Minibinder design against a bacterial peptidyl-prolyl cis-trans isomerase

The target is a bacterial peptidyl-prolyl cis-trans isomerase.

Target sequence: MANPAQFSATDVVLGTGTEAASGKTATVTYTGWLYSDTATDHKGTQFDAGTFTFTLGQNQVIAGFEQGVLGMKVGGKRTLLIPSSMGYGATANGAIPANSGLVFDVALTAVQ

Starting binder sequence: MPKLTEEEKEMIEAFDGPPSNEFLFAFVEGKITVEEFDKVMPENPSELKKEQIENLKKLREKYLKELQ

Structure prediction before any mutation:
């Protein structure tokens, strides 16, 4: 399965609001794709999209997602490239094959 | 400790999205409250995702009954 060489979080829009720090509750809007070696933006098949809330530092989300949201400020947007070791690893998860890299676009809308 | 079948583990792992498998298994096993779980679930889930959420809650109820 295709994987990025390493984790990356790229700021597409810098936020100006509250920082998503460990222990804070973050609300995000996201879209997730399988990582693609052949797509220019590495966005393969979309597997999910939505809006949800989670607490940073409590393993509520996969490691790459949490690392990608840490340090964002409200109003910000990031694109995350997540190697499978920071995602679902060797376990197939629904539409996500084993050893798949992931791409997420994430917008941070609130921190509490 | 009750034992999840392979089919039941696959149902938990079929939940695609940012929530970790560790979090979802913890919920089913009663280590995470329904209130905490509901906060992490999508605000406007698709009909398929709603069904998956309800199935996880049913599996949790079964697991907790077997602990008694």
């Amino acid at each position: 399965m295709a994987n990025p060489a390493q984790f990356s979080a790229t700021d597409v829009v810098l936020g100006t609001g509250t920082e998503a720090a460990s222990g804070k509750t973050a609300t995000v809007t996201y879209t997730g794709w399988l990582y693609s070696d052949t797509a220019t933006d590495h966005k393969g098949t979309q597997f999910d999209a939505g809006t949800f809330t989670f607490t940073l530092g409590q393993n509520q989300v996969i490691a790459g997602f949490e690392q990608g949201v840490l340090g964002m400020k409200v109003g910000g947007k990031r694109t995350l490239l997540i190697p499978s070791s920071m995602g679902y690893g060797a376990t197939a998860n629904g539409a996500i094959p084993a050893n798949s890299g992931l791409v997420f676009d994430v917008a941070l809308t609130a921190v509490q | 400790m009750p034992k999840l079948t392979e089919e039941e583990k696959e149902m938990i792992e079929a939940f695609d999205g940012p929530p970790s498998n560790e979090f979802l298994f913890a919920f089913v096993e009663g280590k995470i409250t329904v209130e905490e779980f509901d906060k992490v679930m999508p605000e406007n889930p698709s009909e398929l995702k709603k069904e998956q959420i309800e199935n996880l809650k049913k599996l949790r109820e079964k697991y907790l009954k077997e602990l008694q």

All structures and binding outcomes here are computed predictions, not measurements.

1. The first candidate is A14G, in helix 1 of the binder, where the alanine only grazes target G94. Once A14G is introduced, the predicted interaction weakens, and the starting sequence remains the working design. The glycine brushes target N93 and G94, while binder E13 loses its backbone hydrogen bond with target G94 and binder S20 leaves target I62. Glycine's flexibility may loosen the end of the helix.

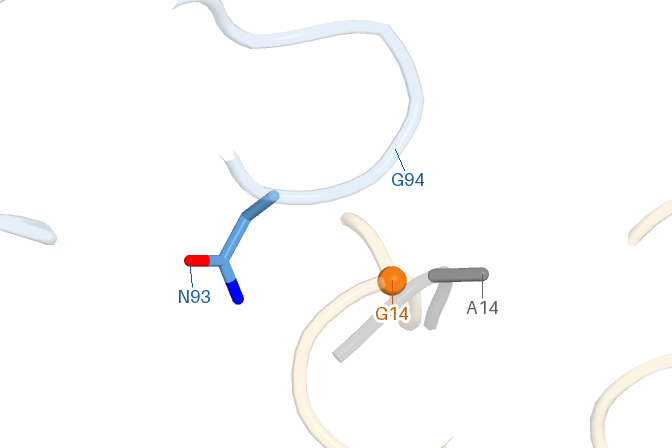
Close-up of A14G, with the old side chain in gray, the new one in orange and target N93 and G94 in blue. Dashes in these pictures mark polar contacts in a single prediction; the text counts only contacts that most of the models share.

2. P18K/F23Y changes a loop and helix 2. P18 rests against target Y30, F52, V61 and F65 and shares a backbone hydrogen bond with I62; F23 lies against target Q60. The pair yields a binder predicted to grip far less firmly than the working design, and is dropped. No reliable bound pose emerges. Placing a charged lysine in an aromatic pocket is the likely cost, though the two replacements are not separated.

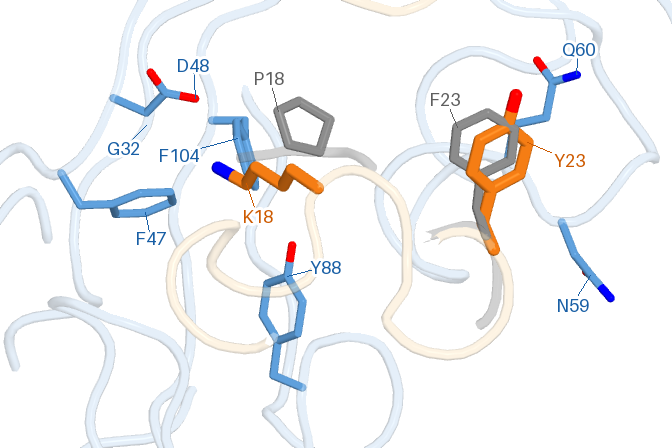
P18K/F23Y laid onto the earlier design's pose, with target residues including F47, D48, Q60, Y88 and F104.

3. D16I replaces a loop aspartate that contacts target G94, A95 and I96 and hydrogen-bonds to the A95 backbone. In the prediction, D16I appears to boost binding, and it enters the working design. The isoleucine lies against a different patch, target F47 and D48. Covering that phenylalanine with a nonpolar side chain plausibly outweighs the losses: the backbone hydrogen bonds from binder E13 to target G94 and from binder P19 to target Y88, and the packing of binder N21 against Y88.

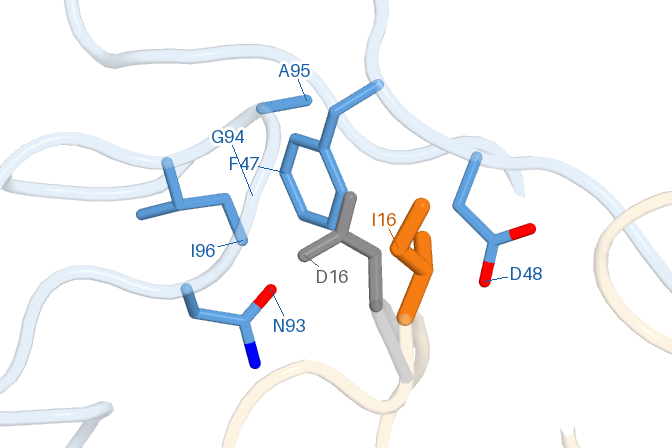
D16I with target F47, D48, N93, G94, A95 and I96.

4. V40I enlarges a helix 3 residue that sits against target F52. With this replacement, the modelled interaction weakens, so valine stays. The isoleucine keeps F52 and reaches target F54 and Q60. Elsewhere, binder E22 gains a hydrogen bond to target N59, and binder E13 loses its packing with target T91. The extra bulk may shift how the binder sits, but the contacts give no clear explanation.

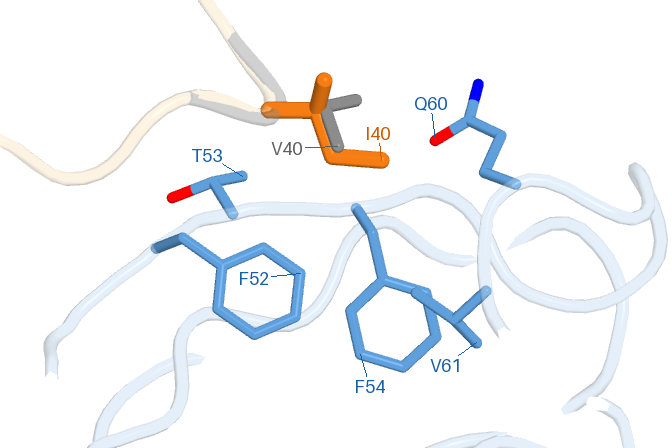
V40I with target F52, T53, F54, Q60 and V61.

5. P19Q replaces a loop proline in only light contact with target Q60, V61, I62 and Y88. It yields a binder expected to hold the target more firmly, and is carried forward. Q19 recovers the backbone hydrogen bond to target Y88, and neighboring binder P18 trades target V61 for F104. Removing the ring constraint at position 19 may let P18 settle better among the aromatic residues.

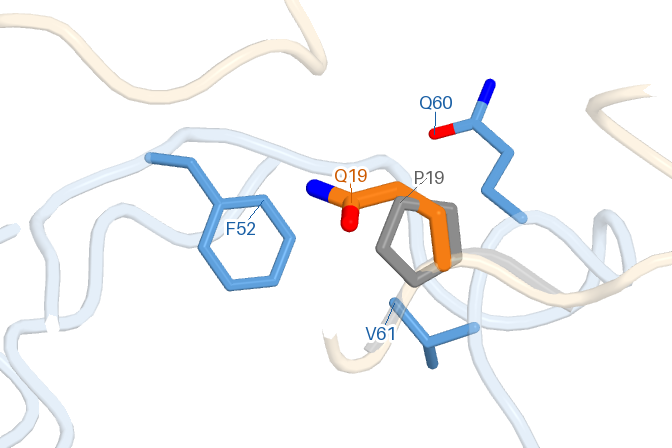
P19Q with target F52, Q60 and V61.

6. K39R exchanges one positive side chain for another in helix 3, where the lysine just reaches target T53. By computation it appears neutral, and the working design keeps K39. Arginine meets T53 just as lightly, which suggests that the position is too peripheral for the change to matter.

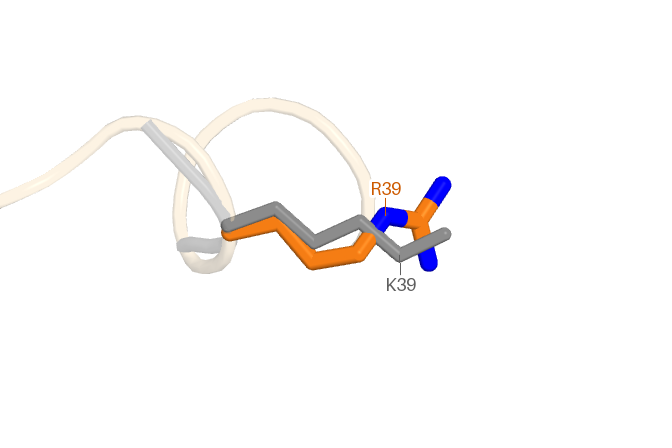
K39R, with no target residue close enough to be drawn.

7. Q19F/E43Q alters two loop residues. The Q19 backbone hydrogen-bonds to target Y88, while E43 lies against target T51 and pairs with it backbone to backbone. Once both are introduced, the predicted interaction weakens, and neither is kept. These hydrogen bonds survive, F19 meets target F52, and the backbone of binder G17 bonds to target D48. However, packing is lost between binder residue 43 and target T51, binder I16 and target F47, and binder V40 and target F52. The new ring may displace V40, although E43Q could also contribute.

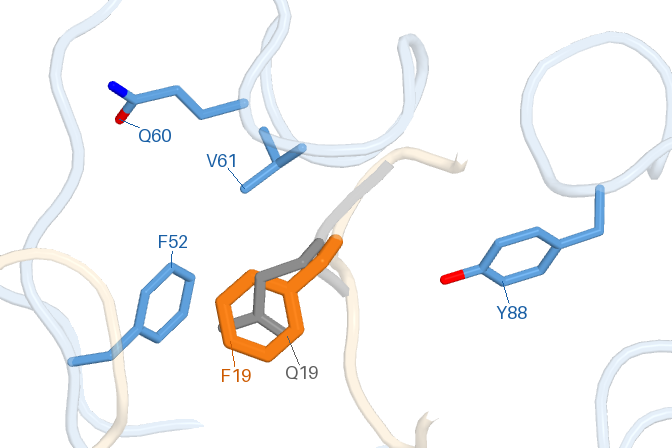
Q19F with target F52, Q60, V61 and Y88.

8. M1S/E22Y changes the binder's N-terminus and a helix 2 position, neither in steady contact with the target. The resulting binder is predicted to grip more firmly, and both replacements join the working design. Y22 now rests on target N59, while S1 still has no lasting contact. An aromatic ring against the asparagine is the likelier source of the gain, but neither replacement is tested alone.

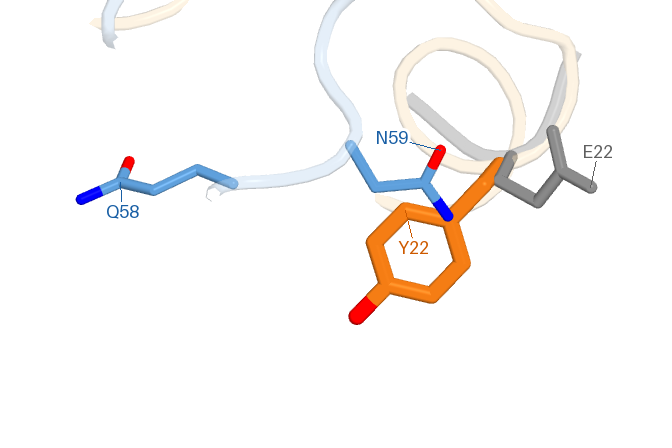
E22Y with target Q58 and N59.

9. E43D/N55W shortens the loop residue paired with target T51 and puts tryptophan at a helix 4 position with no stable target contact. In the model, the pair appears to compromise binding severely, and it is set aside. The binder cannot be placed with confidence, so contacts offer no explanation. Aspartate might disturb the backbone pairing, or tryptophan might upset the binder's own fold.

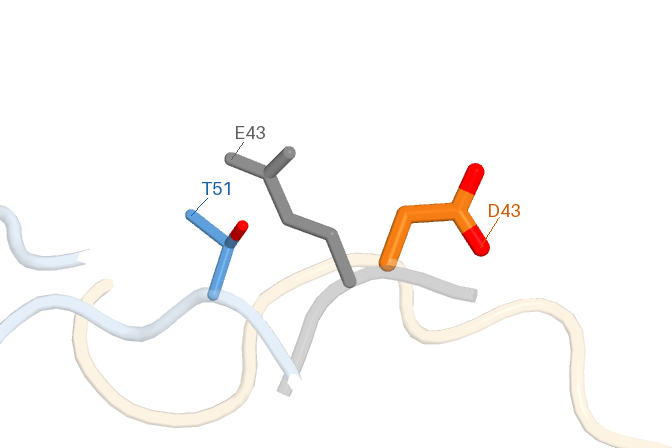
E43D with target T51.

10. V40I returns, now in a working design that also carries P19Q and M1S/E22Y, with the helix 3 valine still against target F52. Once it is introduced, the computed interaction weakens sharply, and valine again stays. As before, isoleucine contacts target F52, F54 and Q60. The repeated loss suggests a space that suits the smaller side chain, though the contacts do not show why the penalty is larger here.

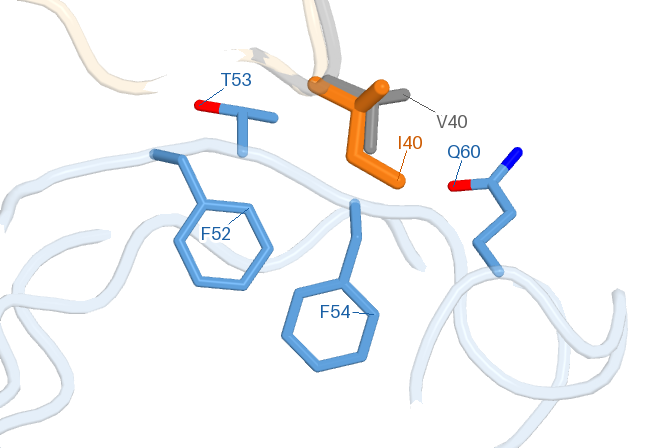
V40I with target F52, T53, F54 and Q60.

11. P18G removes the loop proline ring that now nestles among target Y30, F52, F65 and F104, at a residue whose backbone pairs with target I62. It yields a binder predicted to hold on far less firmly, so P18 is retained. No dependable pose is found. Glycine probably leaves the pocket empty and the loop slack. Together with the lysine candidate, this points to a need for a compact, rigid, nonpolar residue, as befits an enzyme that acts on proline-containing peptides.

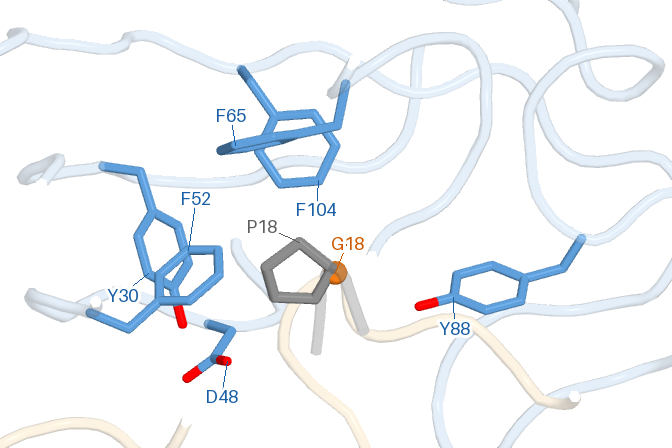
P18G with target Y30, D48, F52, F65, Y88 and F104.

12. E13K/I16P reverses the charge of a helix 1 residue lying on target T91 and replaces the loop isoleucine that covers target F47 and D48. The calculation suggests that the pair compromises binding, and the working design is unchanged. K13 keeps T91, and both its backbone and binder N21 gain hydrogen bonds to target N93, but P16 only skims F47 and D48. Lost packing at position 16 would fit the earlier gain from D16I, though the charge reversal may play a part.

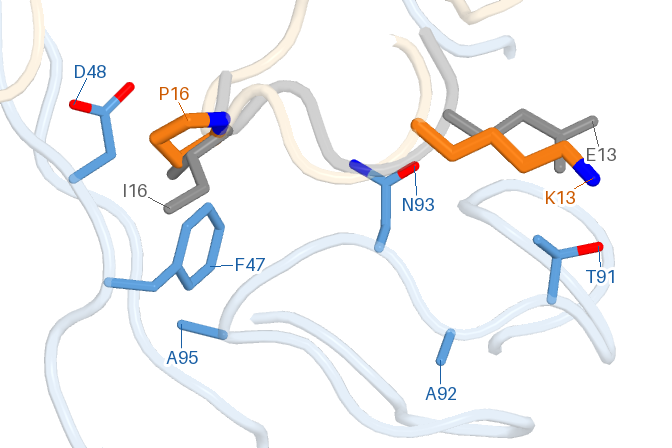
E13K/I16P with target F47, D48, T91, A92, N93 and A95.

13. F23L puts a smaller, aliphatic side chain in helix 2, where the phenylalanine leans on target Q60. With leucine in place, the predicted interaction persists essentially unaltered, and F23 stays. L23 contacts Q60 too, so nonpolar bulk seems sufficient here without an aromatic ring.

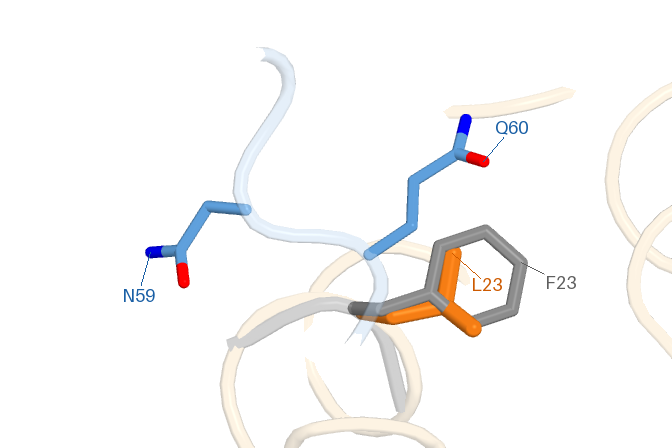
F23L with target N59 and Q60.

14. K39A strips the charge and most of the side chain from the helix 3 lysine that brushes target T53. It gives a binder expected to grip about as firmly as the working design, and is not adopted. Alanine keeps the same faint contact. With lysine, arginine and alanine all comparable, this side chain probably contributes little.

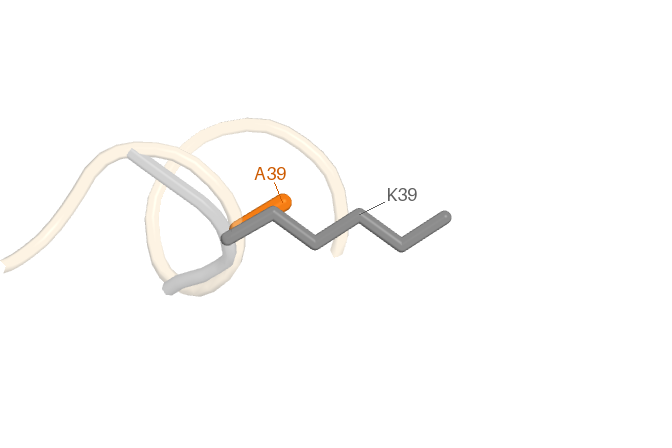
K39A, with no target residue near enough to be shown.

15. E43L places a nonpolar side chain on the loop residue that lies against target T51 and bonds to its backbone. In the prediction it appears neutral, and E43 remains. Leucine preserves both the packing and the backbone hydrogen bond, suggesting that the negative charge is dispensable.

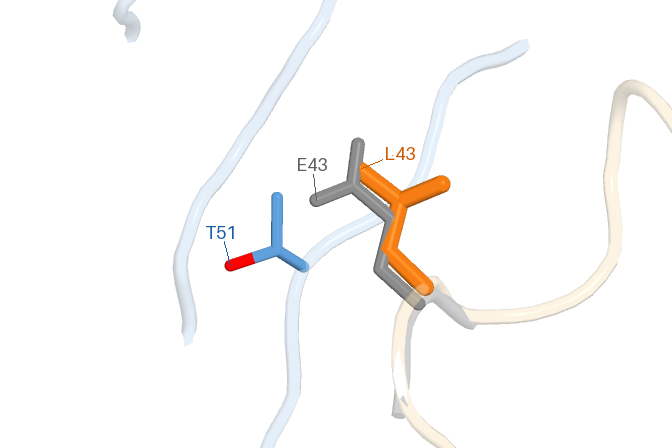
E43L with target T51.

16. F15M/S20F changes both ends of the binder loop that carries P18. The F15 backbone hydrogen-bonds to target N93; S20 hydrogen-bonds to the backbones of target N59 and Q60 and sits against V61. Once the pair is introduced, the modelled interaction weakens greatly, and both are discarded. The bound arrangement becomes uncertain. Phenylalanine at position 20 lacks serine's hydroxyl and probably crowds the target loop, but an effect of F15M cannot be excluded.

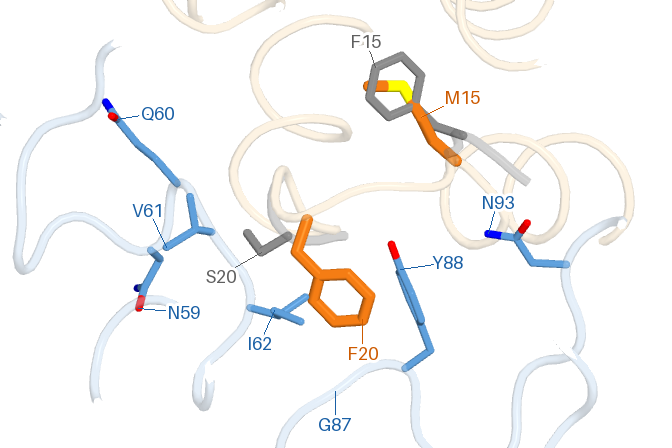
F15M/S20F with target N59, Q60, V61, I62, G87, Y88 and N93.

The best design overall is candidate 8, which carries M1S/D16I/P19Q/E22Y. It is predicted to bind far better than the starting design, and its interface is modelled with confidence.

Final binder sequence: SPKLTEEEKEMIEAFIGPQSNYFLFAFVEGKITVEEFDKVMPENPSELKKEQIENLKKLREKYLKELQ

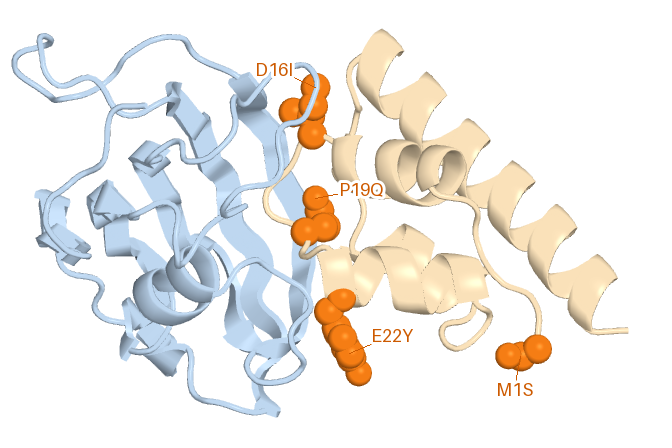
The whole final complex, with the target in pale blue, the binder in pale orange and the side chains that differ from the start as orange spheres.

The predictions favor a binder loop that seats a proline, P18, in the pocket formed by target Y30, F52, F65 and F104. Backbone hydrogen bonds hold this loop, linking binder F15, G17, P18 and S20 to target N93, Y88, I62 and Q60, respectively. Around the proline, the preferred side chains are a branched nonpolar one at 16 that reaches target F47, glutamine over proline at 19, and probably a small polar serine at 20.

Beyond that loop, the models favor valine at binder position 40 against target F52, phenylalanine or leucine at 23 against target Q60, and probably tyrosine at 22 against target N59. Binder position 43 pairs with target T51 equally well as glutamate or leucine, and position 39 is tolerant. Binder K49 forms a salt bridge with target D48, whose value is untested.

The predictions argue against replacing P18, putting glycine at 14 or enlarging V40 to isoleucine, even though isoleucine touches more of the target. Proline at 16, phenylalanine at 19 or 20, and E43D/N55W also look unfavorable, although that evidence comes only from paired replacements.